# A nanobody against a Pseudonocardiaceae helix-turn-helix protein

The starting design was a nanobody (VHH) modelled with its CDR2 and CDR3 loops resting on a largely helical face of the target, a helix-turn-helix protein from Pseudonocardiaceae. All structures and binding effects here are predictions, and none should be taken as an experimental result.

Target sequence: MSQNLDEFAGNSAADADQARIDAEDCGRLIEVARTEKGWSRTHLAETAGVPETEVIAFEEGRTSPVEPMLSTLLQAMGHI

Starting binder: DVQLVESGGGLVHPGGSLRLSCAASGRTDGVLVMGWFRQAPGKDREFVAAIETILGGTYYADSVQGRFTISRDNDKNSVYLQMNSLKPEDTAVYYCAASSRPRLLSSESYYAYWGRGTQVTVSS

Numbering runs sequentially along each chain, without an antibody scheme, and edits always refer to the binder. In CDR2, I54 lay against target L29, L74 and H79, and L55 against target L29, V32 and A33. In CDR3, P102 touched target D25 and C26, while R103 formed a salt bridge with D25. Each candidate was built on the baseline, the best design up to that point, and compared with it.

## The CDR2 patch and the CDR1 edge

With L55->W, predicted binding came out far weaker than for the baseline. The leucine had covered target L29, V32 and A33, but the tryptophan variant found no reliable placement. Its indole may have been too bulky to sit against that helix.

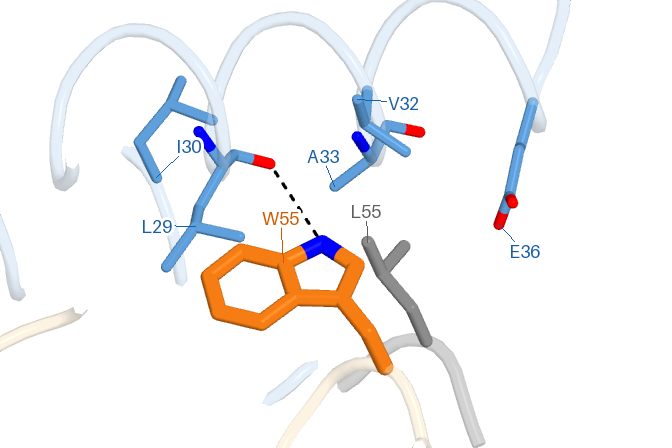
L55->W beside target L29, V32 and A33, with the old side chain gray, the new one orange and target residues blue. These views use one predicted model apiece and draw its polar contacts as dashes; some don't hold up in repeat predictions, and the text doesn't count them.

I'd call D29->G a winner for predicted binding, and it became the baseline. This CDR1 position only grazed target I80 before and after, so the contacts did not explain the gain. Losing a charge or freeing the backbone may have helped.

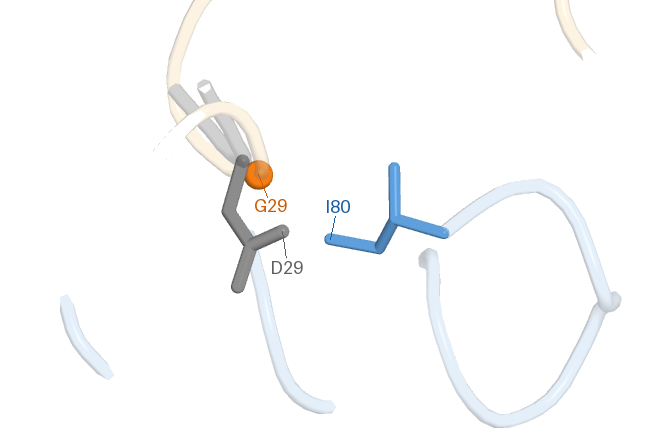
D29->G with target I80.

## CDR3 and its neighbouring loops

Carrying G29->D, P102->V and E108->T, the binder was predicted to interact far more weakly and could not be placed with confidence. This candidate reversed the previous edit and replaced the proline lying on target D25 and C26. Binder E108 had made no lasting contact, and the edits' effects could not be separated.

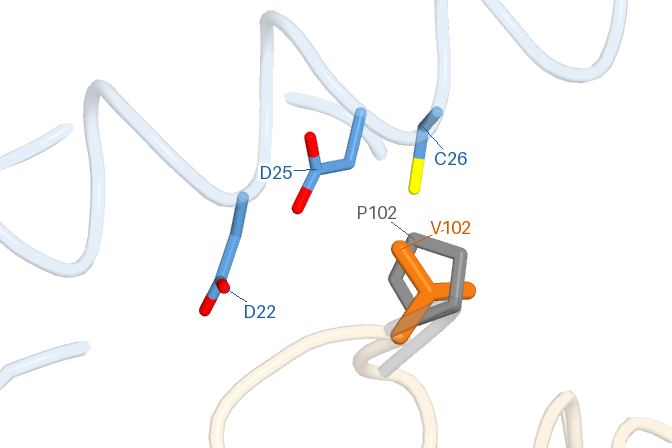
P102->V with target D22, D25 and C26.

In the presence of L55->V and R103->L, modelled binding appeared greatly diminished, with no dependable pose. Valine has less reach toward target L29, V32 and A33, and leucine cannot supply the arginine's salt bridge to target D25. Either could have outweighed removing a positive charge near target R28.

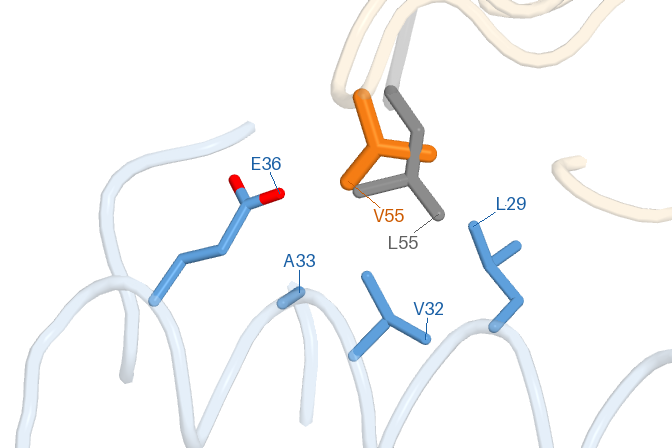
L55->V with target L29, V32, A33 and E36.

Taken together, G29->Q, R101->K and P102->V appeared to disfavor predicted binding strongly. In the baseline, binder R101 lay against target Q18 and paired with D22. Lysine kept the charge, but the candidate had no credible pose, and the edits beside target I80 and C26 could equally have been responsible.

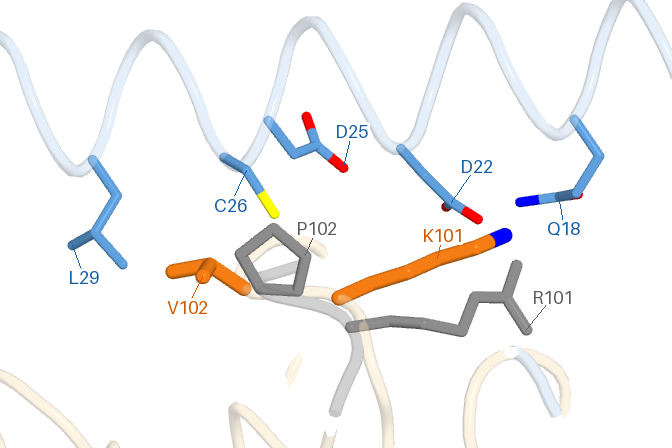
P102->V and R101->K with target Q18, D22, D25, C26 and L29.

For L32->D, L55->M and R103->K, the predicted verdict was unfavorable. The binder adopted a different pose, in which K103 paired with target E24 instead of D25. Both leucines had touched target L29, and neither replacement held a contact. I suspect the new salt bridge was poor compensation for that hydrophobic packing.

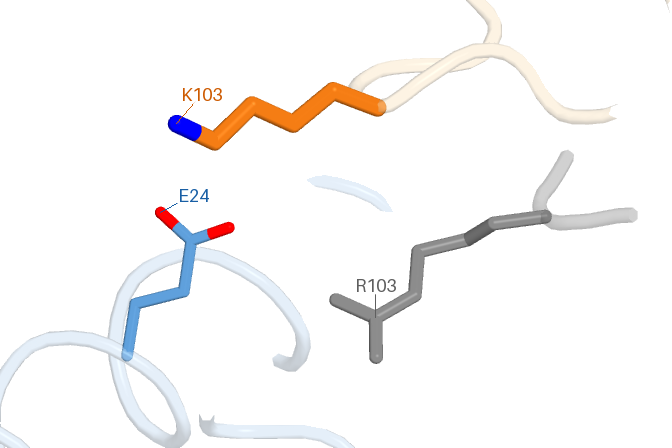
R103->K with target E24, the old binder laid onto the new pose.

With I54->N and R101->L, computed binding came out far weaker, and no convincing complex emerged. A polar amide replaced the isoleucine against target L29, L74 and H79, while a hydrocarbon replaced the arginine paired with target D22. Both looked like chemical mismatches, though neither was tested alone.

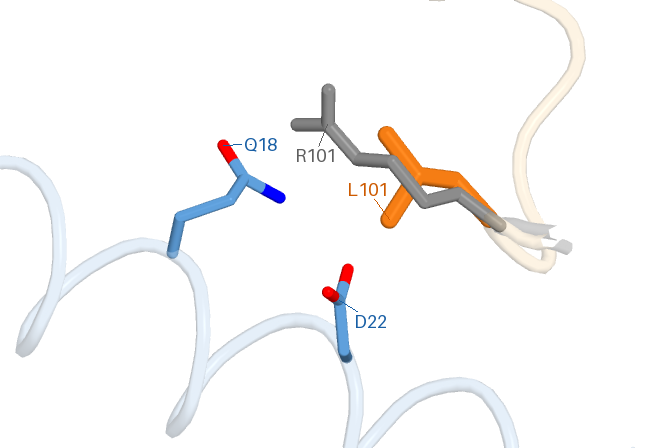
R101->L with target Q18 and D22, the variant laid onto the earlier design's pose.

## Around the target's L29

I'd rate E52->Q with G57->D a winner for predicted binding, and both were carried into the baseline. Neither CDR2 position had held a contact before; afterwards Q52 just brushed target L29 and D57 still made none. A neutral amide may suit that hydrophobic neighbourhood better than a carboxylate, but the contacts said little and the credit stayed with the pair.

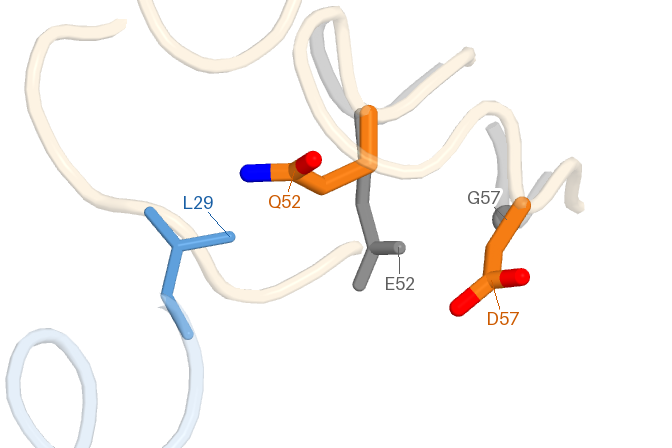
E52->Q and G57->D with target L29.

Carrying P102->V alone, the binder formed a far weaker predicted interaction. Valine kept the contacts with target D25 and C26 and added L29, and binder R103 now packed against D25, so the contacts did not account for the loss. Proline's restraint on the backbone may have mattered in this baseline.

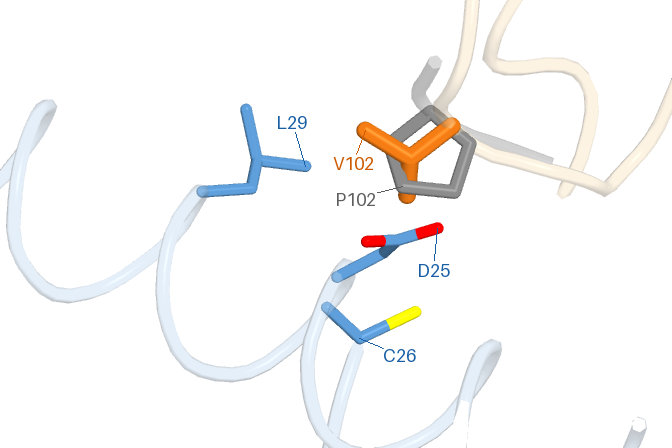
P102->V with target D25, C26 and L29.

In the presence of L32->Y, T53->L and P102->V, predicted binding appeared enhanced, and all three entered the baseline. Where binder L32 had touched target L29, the tyrosine lay against target L70 and L74 and hydrogen-bonded to E67 and S71. Binder position 53 made no lasting contact either way, while V102 and R103 packed as in the previous candidate.

An edit that had been costly alone was thus accommodated in company. The tyrosine's new contacts were the most visible explanation, although T53->L might have contributed by shaping CDR2.

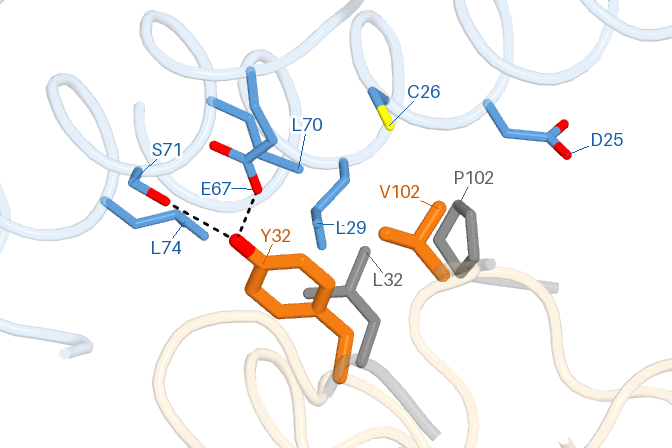
L32->Y and P102->V with target D25, C26, L29, E67, L70, S71 and L74.

## The surface between the target's A33 and L70

Taken as a pair, Y32->K and L55->A appeared strongly to disfavor modelled binding, leaving no trustworthy pose. Lysine might in principle have paired with target E67, but it offered no ring for L70 and L74. Alanine, meanwhile, removed most of the side chain covering target L29, V32 and A33.

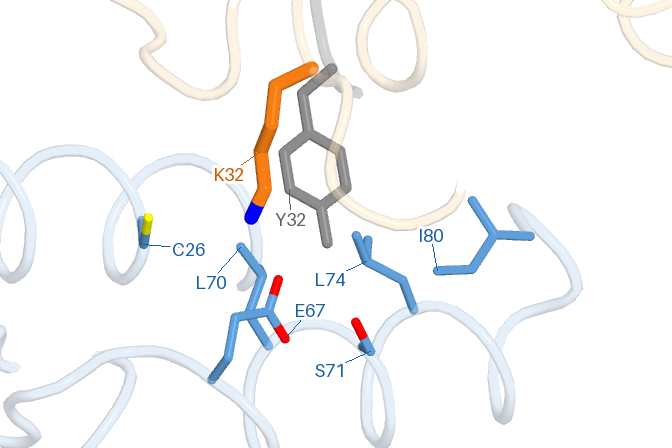
Y32->K with target E67, L70, S71 and L74, the variant laid onto the earlier design's pose.

Looking at L55->Y and R101->S, the predicted verdict was strongly unfavorable, and the binder's position was unresolved. An aromatic ring may again have crowded target L29, V32 and A33. Serine was also probably too short to reach target Q18, by then the only steady partner of binder R101.

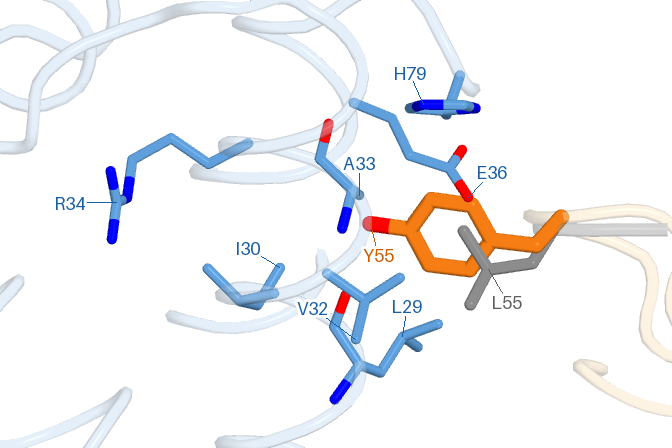
L55->Y with target L29, V32 and A33, the variant laid onto the earlier design's pose.

With Y32->F, predicted binding came out weaker. Phenylalanine still lay against target L70 and L74, but the hydrogen bonds to E67 and S71 were gone. Since only the hydroxyl had been removed, this was good evidence that those bonds contributed beyond the ring's packing.

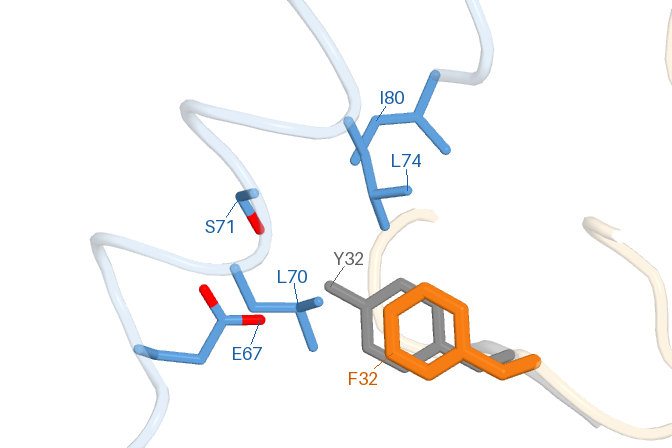
Y32->F with target E67, L70, S71 and L74.

I'd call Y32->L with R101->Q a heavy loser for predicted binding, and the complex could not be modelled reliably. Restoring leucine removed both the ring on target L70 and L74 and the hydroxyl serving E67 and S71, while glutamine shortened and neutralized the side chain at target Q18. Leucine had held a pose earlier, so its new surroundings or the second edit presumably mattered.

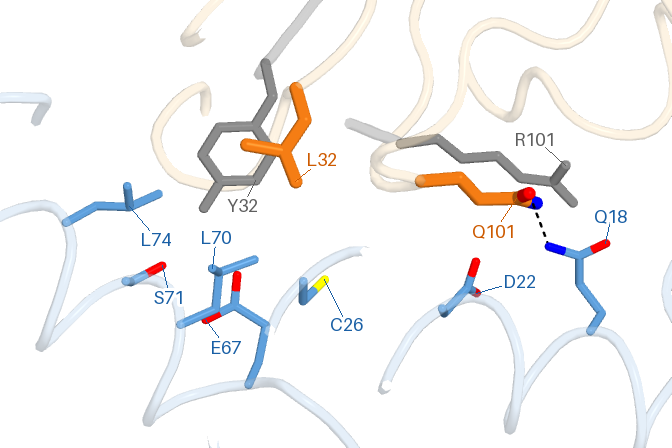
Y32->L and R101->Q with target Q18, D22, E67, L70, S71 and L74.

## CDR2 and the flanks of CDR3

Carrying I54->L, L55->W and R101->G, the binder had a far weaker predicted interaction and no settled placement. I54 had lain against target L29, L74 and H79, with a backbone hydrogen bond to H79, and glycine left no side chain for target Q18. Tryptophan had already fared badly alone, so this said little about leucine at binder position 54.

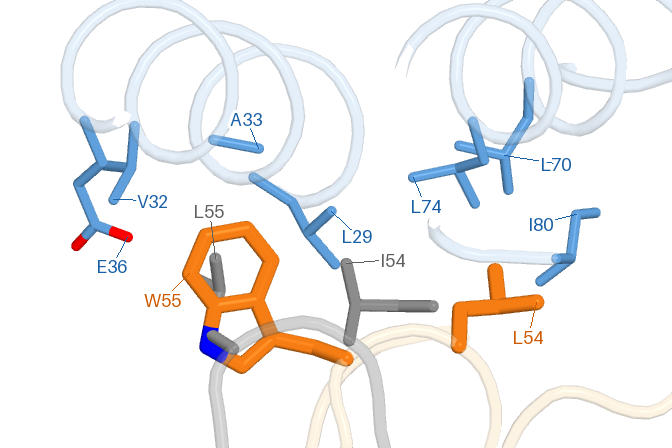
L55->W and I54->L with target L29, V32, A33, L70 and L74.

In the presence of L55->D and R101->L, computed binding appeared sharply diminished. The pose shifted: D55 touched target L29 but lost V32 and A33, and L101 lost target Q18. Binder Q52 now packed against target L29, which evidently did not compensate. A carboxylate was probably ill suited to this nonpolar patch, especially with target E36 nearby.

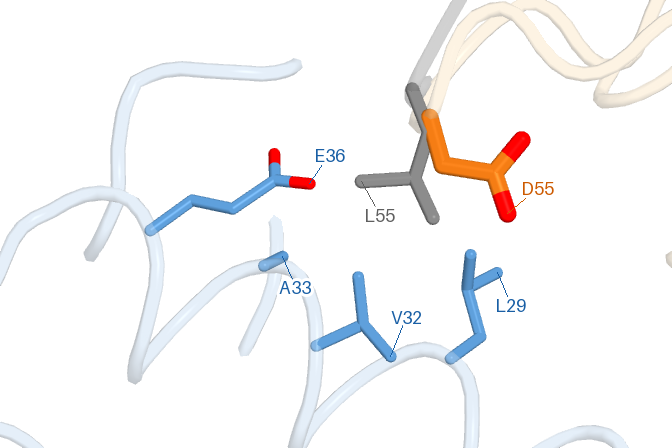
L55->D with target L29, V32, A33 and E36.

Taken together, Q52->Y, L55->F and R103->T appeared to disfavor predicted binding heavily, with no well-defined pose. Two rings replaced smaller side chains near target L29, and threonine could not form the salt bridge to target D25. Crowding, lost charge pairing or both could have been the cause.

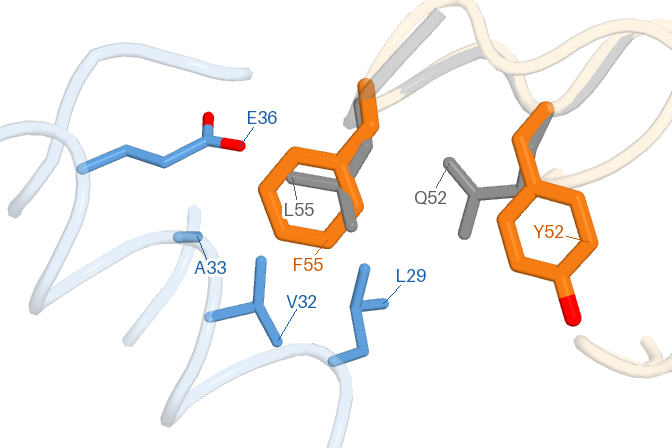
L55->F and Q52->Y with target L29, V32, A33 and E36, the variant laid onto the earlier design's pose.

## What this target wants from a binder

The best design carried D29->G, L32->Y, E52->Q, T53->L, G57->D and P102->V. It was predicted to bind far better than the starting design, with a confidently modelled interface.

Final binder: DVQLVESGGGLVHPGGSLRLSCAASGRTGGVYVMGWFRQAPGKDREFVAAIQLILGDTYYADSVQGRFTISRDNDKNSVYLQMNSLKPEDTAVYYCAASSRVRLLSSESYYAYWGRGTQVTVSS

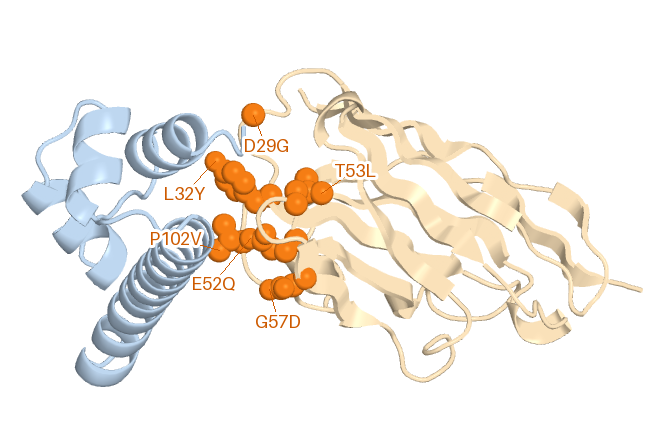
The whole final complex, with the target pale blue, the binder pale orange and side chains that differ from the start as orange spheres.

The predictions favored a hydrophobic centre around target L29, covered by binder I54 and L55, with I54 also reaching target L74 and H79. Beside it they favored tyrosine at binder position 32, its ring on target L70 and L74 and its hydroxyl bonded to E67 and S71. In CDR3, the preferred arrangement had R101 against target Q18, V102 across target D25, C26 and L29, and R103 paired with D25. Away from the main contacts, glycine was preferred to aspartate at binder position 29, and Q52 and D57 helped as a pair.

The predictions argued against removing the tyrosine hydroxyl, or introducing V102 without its companion edits. Every candidate that replaced binder L55, whether with something larger, smaller or charged, lost ground, as did every one that replaced I54 or either CDR3 arginine. I would keep all of these residues, remembering that among those replacements only L55->W was tested alone.